The binder covers a patch where a helix, neighbouring strands and loops, and the amino terminus meet on a STAS domain-containing protein from Pseudomonadota. It is a nanobody of 123 residues, numbered sequentially rather than by an antibody scheme. All structures here are computed, and every outcome is a prediction drawn from them, not a measurement.

Target: MRLASHLDLGAAAPLLAEFKRARRQPIEVDASAVERIGGLCLQALLAAEATWRADSVPFRIVQPSQSFVEALRLAGAESILMPEATQ

Starting design: QVQLVESGGGLVQAGGSLRLSCAASGATSSISSMTWFRQAPGKEREFVAAVFLRSGSITYLPSVKGRFTISRDNAKNTVYLQMSSLKPEDTAVYYCGGLVYDPDTGTIKDTYWGQGTQVTVSS

Here is the predicted structure of the unmutated complex.
């Protein structure tokens, strides 16, 4: 699954729909193209991670852009979404 | 459409080995991952092992790590689960799952499940 470069308000509903389609399957989320992420899309990622964790199915962010990592750090979400990156 | 067919299940004594196969057919170039799950009677379906076909990343359930090995044969569109040091608690129906994506956009389109293959480990 590849994230768009601008994860704004308009991107939130399509993002949630993709997670709904992929539920109960292991997922890798490619964040290489991300330039900006808004709060609603960040909440969508956090909700997806919580859902996959509750289902005991692997969830990973892969190839994160620098902008994506910085946005997660500012929001205090890096340890939740990318626990391997804090090891 | 994608079809997934599991095979290789059977009866084995504890400490024994089996190799399961999951053969994919149809629009297989769209598959992003192939996964093994298992379900014992009266229990929830449990993740066992996955391979992500783009990255080559592999993940295991902690309780099977070191005993089970997932591998793939891209030419045959087949994923294997090599199970060794089998225990009675490994007794379950083993299912193959697949995640389909749009190769142009990278968006997730659909999921598929096989019919399952029975594995029984006697003590």
């Amino acid at each position: 699954m590849r994230l768009a470069s601008h994860l704004d308000l308009g991107a939130a509903a399509p993002l949630l729909a993709e997670f709904k389609r992929a539920r109960r399957q292991p997922i890798e989320v490619d964040a290489s193209a991300v330039e900006r992420i808004g709060g609603l899309c960040l909440q969508a990622l956090l909700a997806a991670e919580a859902t996959w964790r509750a289902d005991s199915v692997p969830f990973r962010i892969v190839q994160p852009s620098q902008s994506f990592v910085e946005a997660l750090r500012l929001a205090g979400a890096e340890s939740i979404l990318m626990p391997e990156a804090t090891q | 459409q994608v079809q997934l067919v599991e095979s290789g299940g059977g009866l084995v004594q504890a400490g024994g080995s089996l190799r399961l196969s999951c053969a994919a057919s149809g629009a297989t170039s769209s598959i992003s991952s192939m996964t093994w799950f298992r379900q014992a009677p009266g229990k929830e379906r449990e993740f066992v092992a996955a391979v992500f076909l783009r990255s080559g990343s592999i993940t295991y359930l902690p309780s099977v790590k070191g005993r089970f090995t997932i591998s793939r044969d891209n030419a045959k569109n087949t994923v294997y689960l090599q199970m060794s040091s089998l225990k009675p608690e490994d007794t379950a129906v083993y299912y193959c799952g697949g995640l389909v994506y749009d190769p142009d956009t990278g968006t997730i389109k659909d999921t598929y499940w096989g019919q399952g293959t029975q594995v029984t480990v006697s003590s």

## Variant 1

What does Y101V in CDR3 do to the starting design?

Result: The predicted effect is positive, and the swap is kept. The binder's Tyr101 makes no lasting contact, while valine just grazes the target's Met1. A smaller side chain may suit the loop, but so faint a contact explains little.

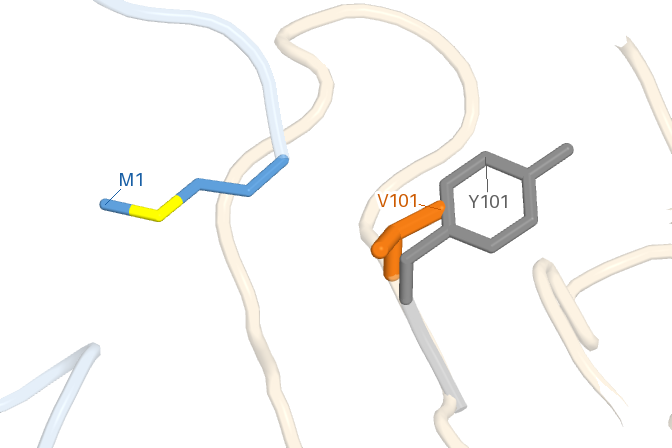
Y101V beside target Met1, with the old side chain gray, the new one orange and target residues blue. The close-ups each come from a single predicted structure, whose polar contacts are dashed; a bond that most other predictions lack is treated as absent in the text.

## Variant 2

How does D102S/P103S/T107V/T111Y, all in CDR3, fare?

Result: The predicted effect is strongly negative. Positions 102 and 103 stay off the target, and 107 still rests against its Glu18. Tyr111 keeps threonine's contact with target Gln25 but loses Ala22, while the binder's Leu99 and Phe37 lose Ala22 and Arg24, respectively. The bulky ring may push the surfaces apart, though it is not tested alone.

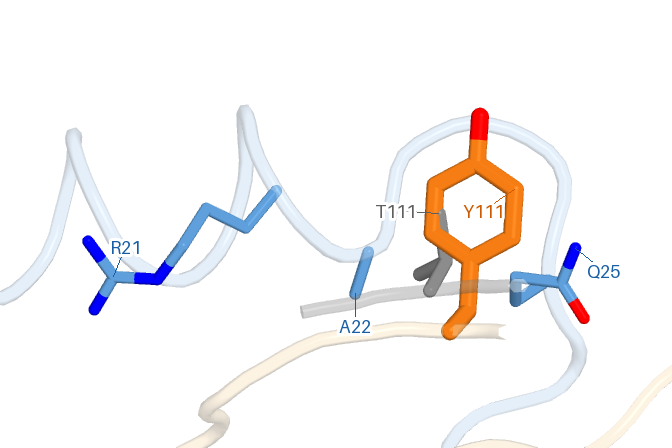
T111Y with target Arg21, Ala22 and Gln25.

## Variant 3

What follows from F52H/G98I/D104E/T107A, spanning CDR2 and CDR3?

Result: A large negative effect is predicted, with a different pose. The binder's Phe52 lies across target Pro26, Ile27 and Glu28, whereas His52 meets Leu40. Position 107 moves from target Glu18 to Arg36, 104 loses its backbone hydrogen bond to Arg2, and 98 leaves Gln25. Polar histidine may be a poor substitute on the proline surface, but any of the swaps could contribute.

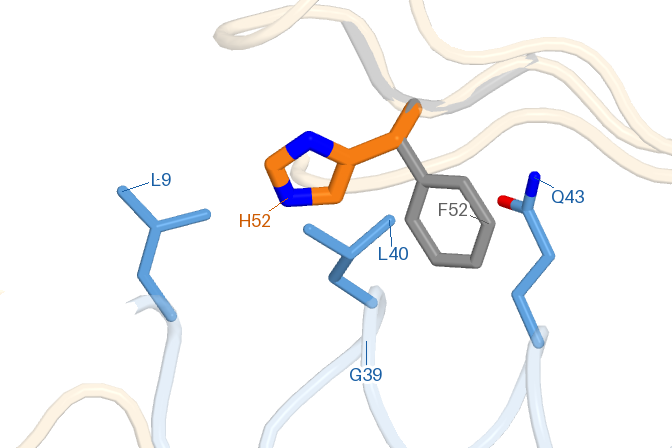
F52H with target Leu9, Gly39, Leu40 and Gln43, the old binder laid onto the new pose.

## Variant 4

And T59L/G98M/G106W/T111D, in the same loops?

Result: The predicted effect is neutral, so the swaps are dropped. Leu59 adds target Arg60 to its Pro58 contact, Met98 gains a backbone hydrogen bond to Gln25, and Trp106 preserves glycine's backbone pairing with Arg2. However, Asp111 only brushes the target, and the binder's Arg45 approaches the likewise positive target Arg24. Gains and losses may cancel.

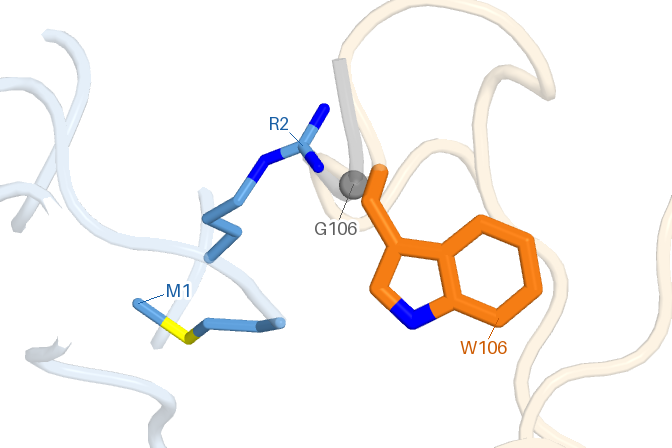
G106W with target Met1 and Arg2.

## Variant 5

What happens with S33G/S57P/G98N/G106D, spread over all three CDRs?

Result: The predicted effect is sharply negative, and the binder cannot be placed reliably. Beforehand, Ser57 hydrogen-bonds to target Glu28 and Arg60, Gly106 pairs with Arg2, and Ser33 and Gly98 skim Pro26 and Gln25. Proline lacks serine's hydroxyl and restricts the backbone, making it a plausible but unproven cause.

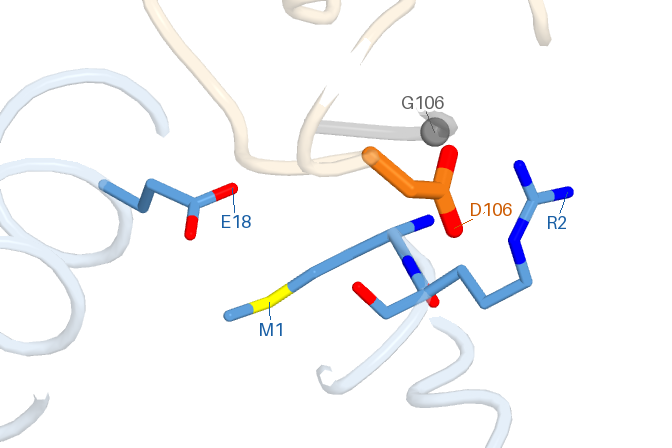
G106D with target Met1, Arg2 and Glu18, the variant laid onto the earlier pose.

## Variant 6

What does T111S in CDR3 do?

Result: This swap has a positive predicted effect and is carried forward. Threonine leans on target Ala22 and Gln25; serine keeps Gln25 and hydrogen-bonds to the backbone of Arg21. The binder's Gly98 and Tyr112 gain backbone hydrogen bonds to Gln25, although Phe37 loses touch with it. Removing a methyl group probably lets the loop settle closer.

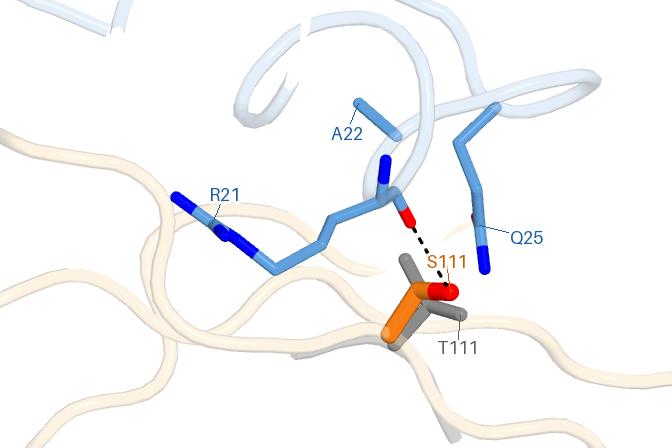
T111S with target Arg21, Ala22 and Gln25.

## Variant 7

How does S55E in CDR2 compare with the best design so far?

Result: The predicted effect is negative. The binder's Ser55 hydrogen-bonds to target Glu28, while glutamate loses that bond and merely grazes Gln63. A short hydroxyl donor suits the target's carboxylate, which would be expected to repel another acid.

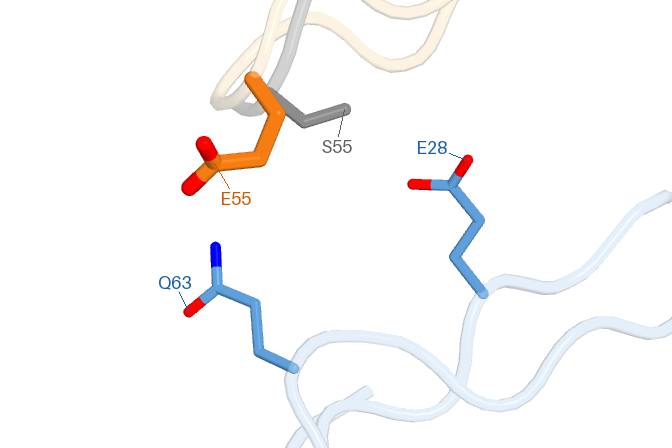
S55E with target Glu28 and Gln63.

## Variant 8

What about G98F/I108V/K109R/S111A in CDR3?

Result: Together they have a positive predicted effect, and all are kept. Phe98 retains the backbone bond to target Gln25. Val108 gives up Ile27 but still nestles against Met1, Glu18 and Ala22, with backbone bonds to Glu18 and Arg21. Arg109 and Ala111 lose their predecessors' bonds to Arg21. Elsewhere, the binder's Leu99 trades packing for a backbone bond to Gln25, and Ser57 switches from Glu28 to Arg60. The contacts do not clearly explain the gain, and no single swap can take credit.

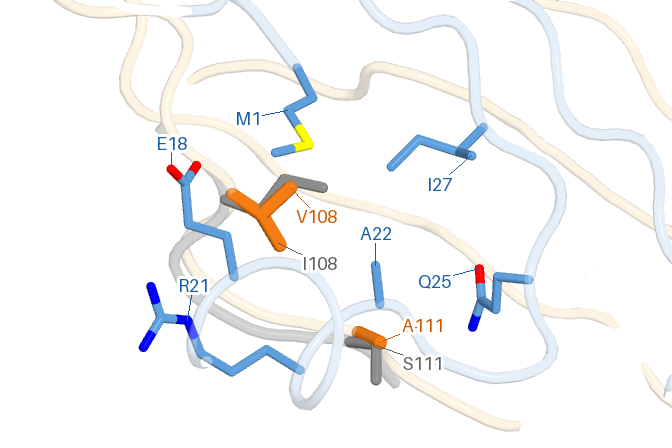
I108V and S111A with target Met1, Glu18, Arg21, Ala22, Gln25 and Ile27.

## Variant 9

What is the effect of L99I in CDR3?

Result: No real change is predicted, and leucine stays. Both side chains touch target Ala22, and isoleucine exchanges the backbone bond to Gln25 for packing against it. Either hydrophobic shape seems to fit.

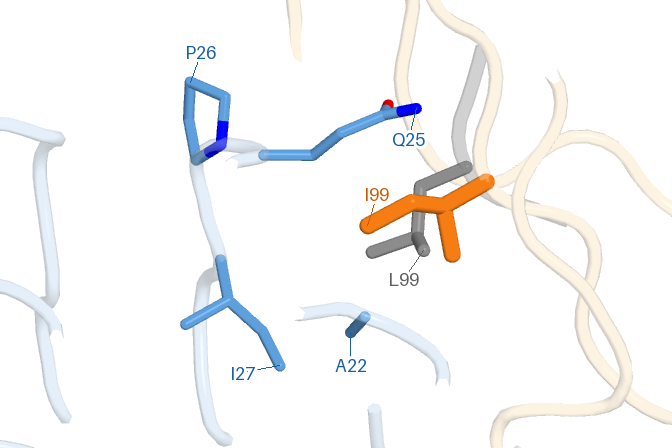
L99I with target Ala22, Gln25, Pro26 and Ile27.

## Variant 10

How does A50S/F52G/F98Y/T105A, in CDR2 and CDR3, fare?

Result: The prediction is strongly negative, with no trustworthy pose. Before the swaps, Ala50 and Phe52 cover target Pro26, while the backbones of Phe98 and Thr105 bond to Gln25 and Arg2. Glycine removes the whole ring at 52, probably the greatest loss. That would agree with variant 3, though neither isolates this position.

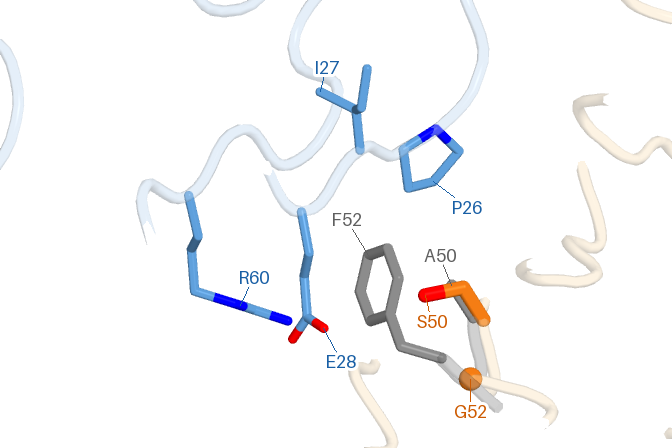
F52G and A50S with target Pro26, Ile27, Glu28 and Arg60, the variant laid onto the earlier pose.

## Variant 11

What comes of S32V/L99I/G106A/A111G, in CDR1 and CDR3?

Result: Here the predicted effect is heavily negative, and the placement is uncertain. Originally Ser32 brushes target Met1, Leu99 meets Ala22 and Gln25, Gly106 pairs with Arg2, and Ala111 skims Arg21 and Gln25. L99I is neutral alone, which points to the other swaps or their combination.

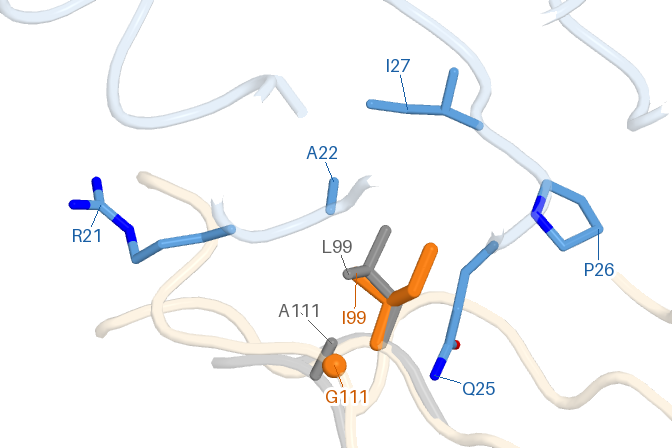
L99I and A111G with target Arg21, Ala22, Gln25, Pro26 and Ile27, the variant laid onto the earlier pose.

## Variant 12

What does S33N in CDR1 do?

Result: The predicted effect is negligible, so serine remains. It lightly touches target Gln25 and Pro26, whereas asparagine reaches far enough to hydrogen-bond to the Pro26 backbone. The new bond may only repay the cost of displacing water from the amide.

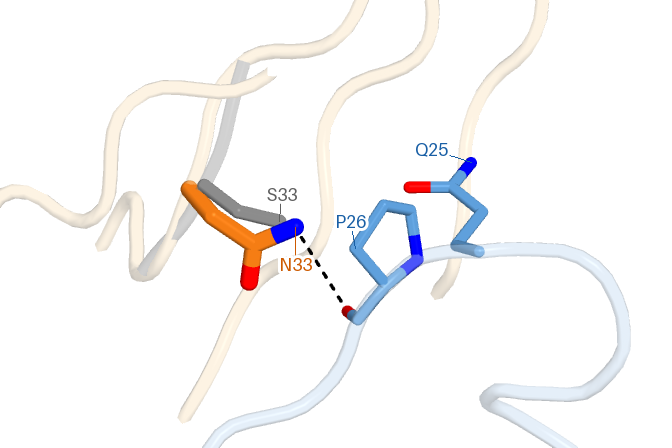
S33N with target Gln25 and Pro26.

## Variant 13

And V101Y/D104S/V108I/A111D in CDR3?

Result: A strongly negative effect is predicted. Tyr101 loses valine's slight contact with target Met1, and Ser104 loses the backbone bond to Arg2. Ile108 and Asp111 have the same partners as before. Undoing variant 1 and loosening the hold on Arg2 may both contribute.

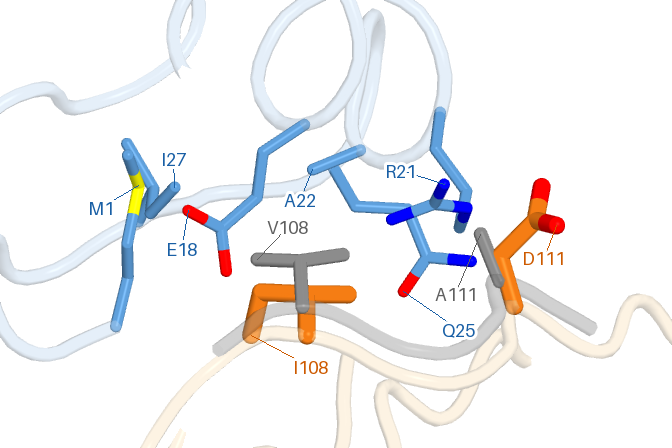
V108I and A111D with target Met1, Glu18, Arg21, Ala22, Gln25 and Ile27.

## Variant 14

What happens with Y112N, at the end of CDR3?

Result: The predicted effect is large and negative. Both residues bond to target Gln25 through their backbones. The binder's Leu99 loses its own bond to Gln25, Ala111 presses closer to that residue, and Ser57 switches back from Arg60 to Glu28. These shifts hardly explain so large a drop; the tyrosine ring may support the loop's shape.

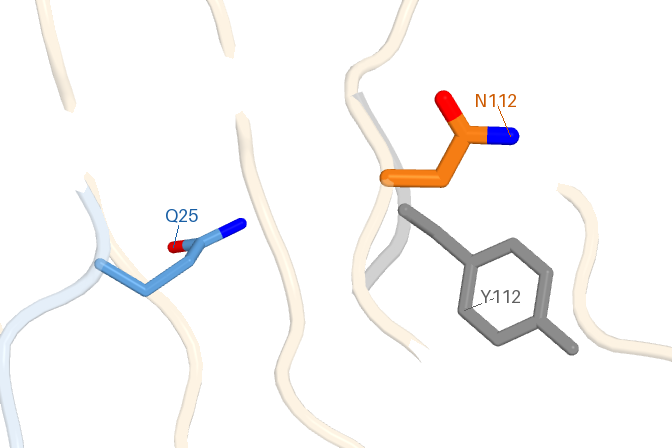
Y112N with target Gln25.

## Variant 15

How does V108Y in CDR3 compare?

Result: Its predicted effect is strongly negative. Tyrosine keeps valine's packing, reaches target Ile27 and hydrogen-bonds to the Met1 backbone. Yet its backbone bond to Arg21 disappears, as do those from the binder's Asp104 and Gly106 to Arg2. The ring seems too large for a site that accepts valine or isoleucine, prying the loop away.

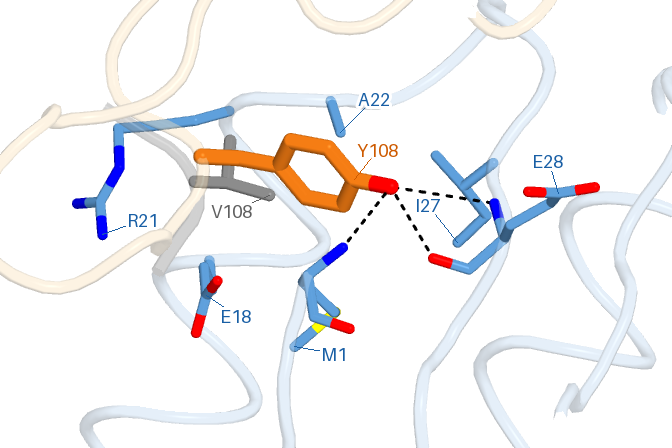
V108Y with target Met1, Glu18, Arg21, Ala22, Ile27 and Glu28.

## Variant 16

What does P103G in CDR3 do?

Result: The predicted effect is neutral, and proline is retained. Neither residue holds a contact with the target, and closer packing of the binder's Ala111 against target Gln25 brings no evident benefit.

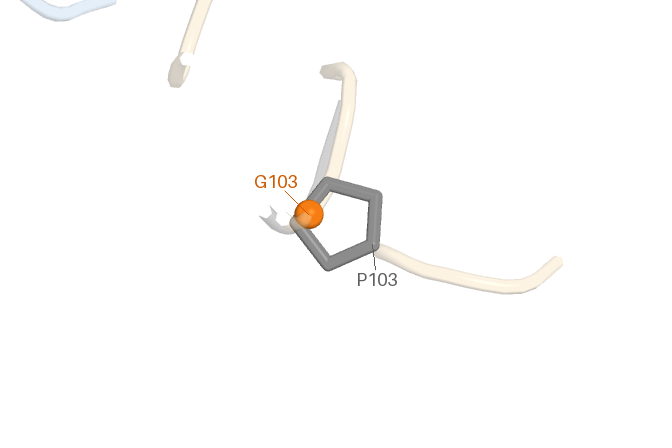
P103G, with no target residue near enough to be drawn.

## The final design

The best design overall is variant 8, carrying G98F/Y101V/I108V/K109R/T111A relative to the start. It is predicted to bind far better than the starting design, with a confidently modelled interface.

Final design: QVQLVESGGGLVQAGGSLRLSCAASGATSSISSMTWFRQAPGKEREFVAAVFLRSGSITYLPSVKGRFTISRDNAKNTVYLQMSSLKPEDTAVYYCGFLVVDPDTGTVRDAYWGQGTQVTVSS

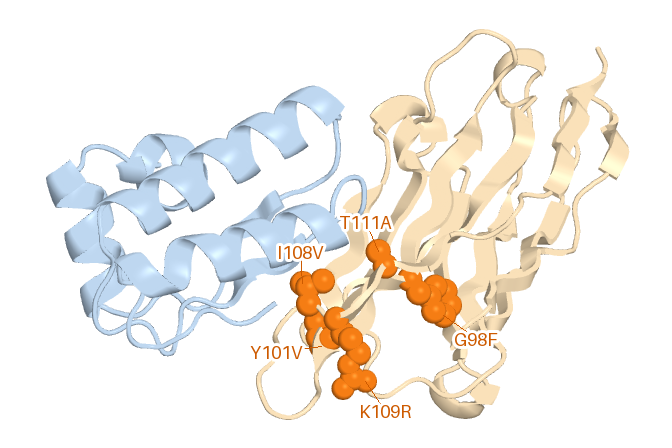
The final complex, with the target pale blue, the binder pale orange and side chains that differ from the start as orange spheres.

## What this target wants

The predictions favor a largely nonpolar cover for target Pro26, supplied by the binder's Thr35, Phe37, Phe47, Ala50 and Phe52. Beside it, they favor small hydroxyl side chains at 55, 57 and 59, facing target Glu28 and Arg60.

CDR3 holds on largely through its backbone: positions 104 to 106 bond to target Arg2, 108 to Glu18 and Arg21, and 98, 99 and 112 to Gln25. The favored side chains are valine at 101, a compact aliphatic residue at 108, leucine or isoleucine at 99, serine or alanine at 111, and tyrosine at 112.

The predictions argue against glutamate at 55, tyrosine at 108 and asparagine at 112. Less certainly, since these swaps come only in groups, they disfavor replacing Phe52 or Asp104 and putting proline at 57. Added contacts are not expected to help if they cost the loop its backbone hydrogen bonds.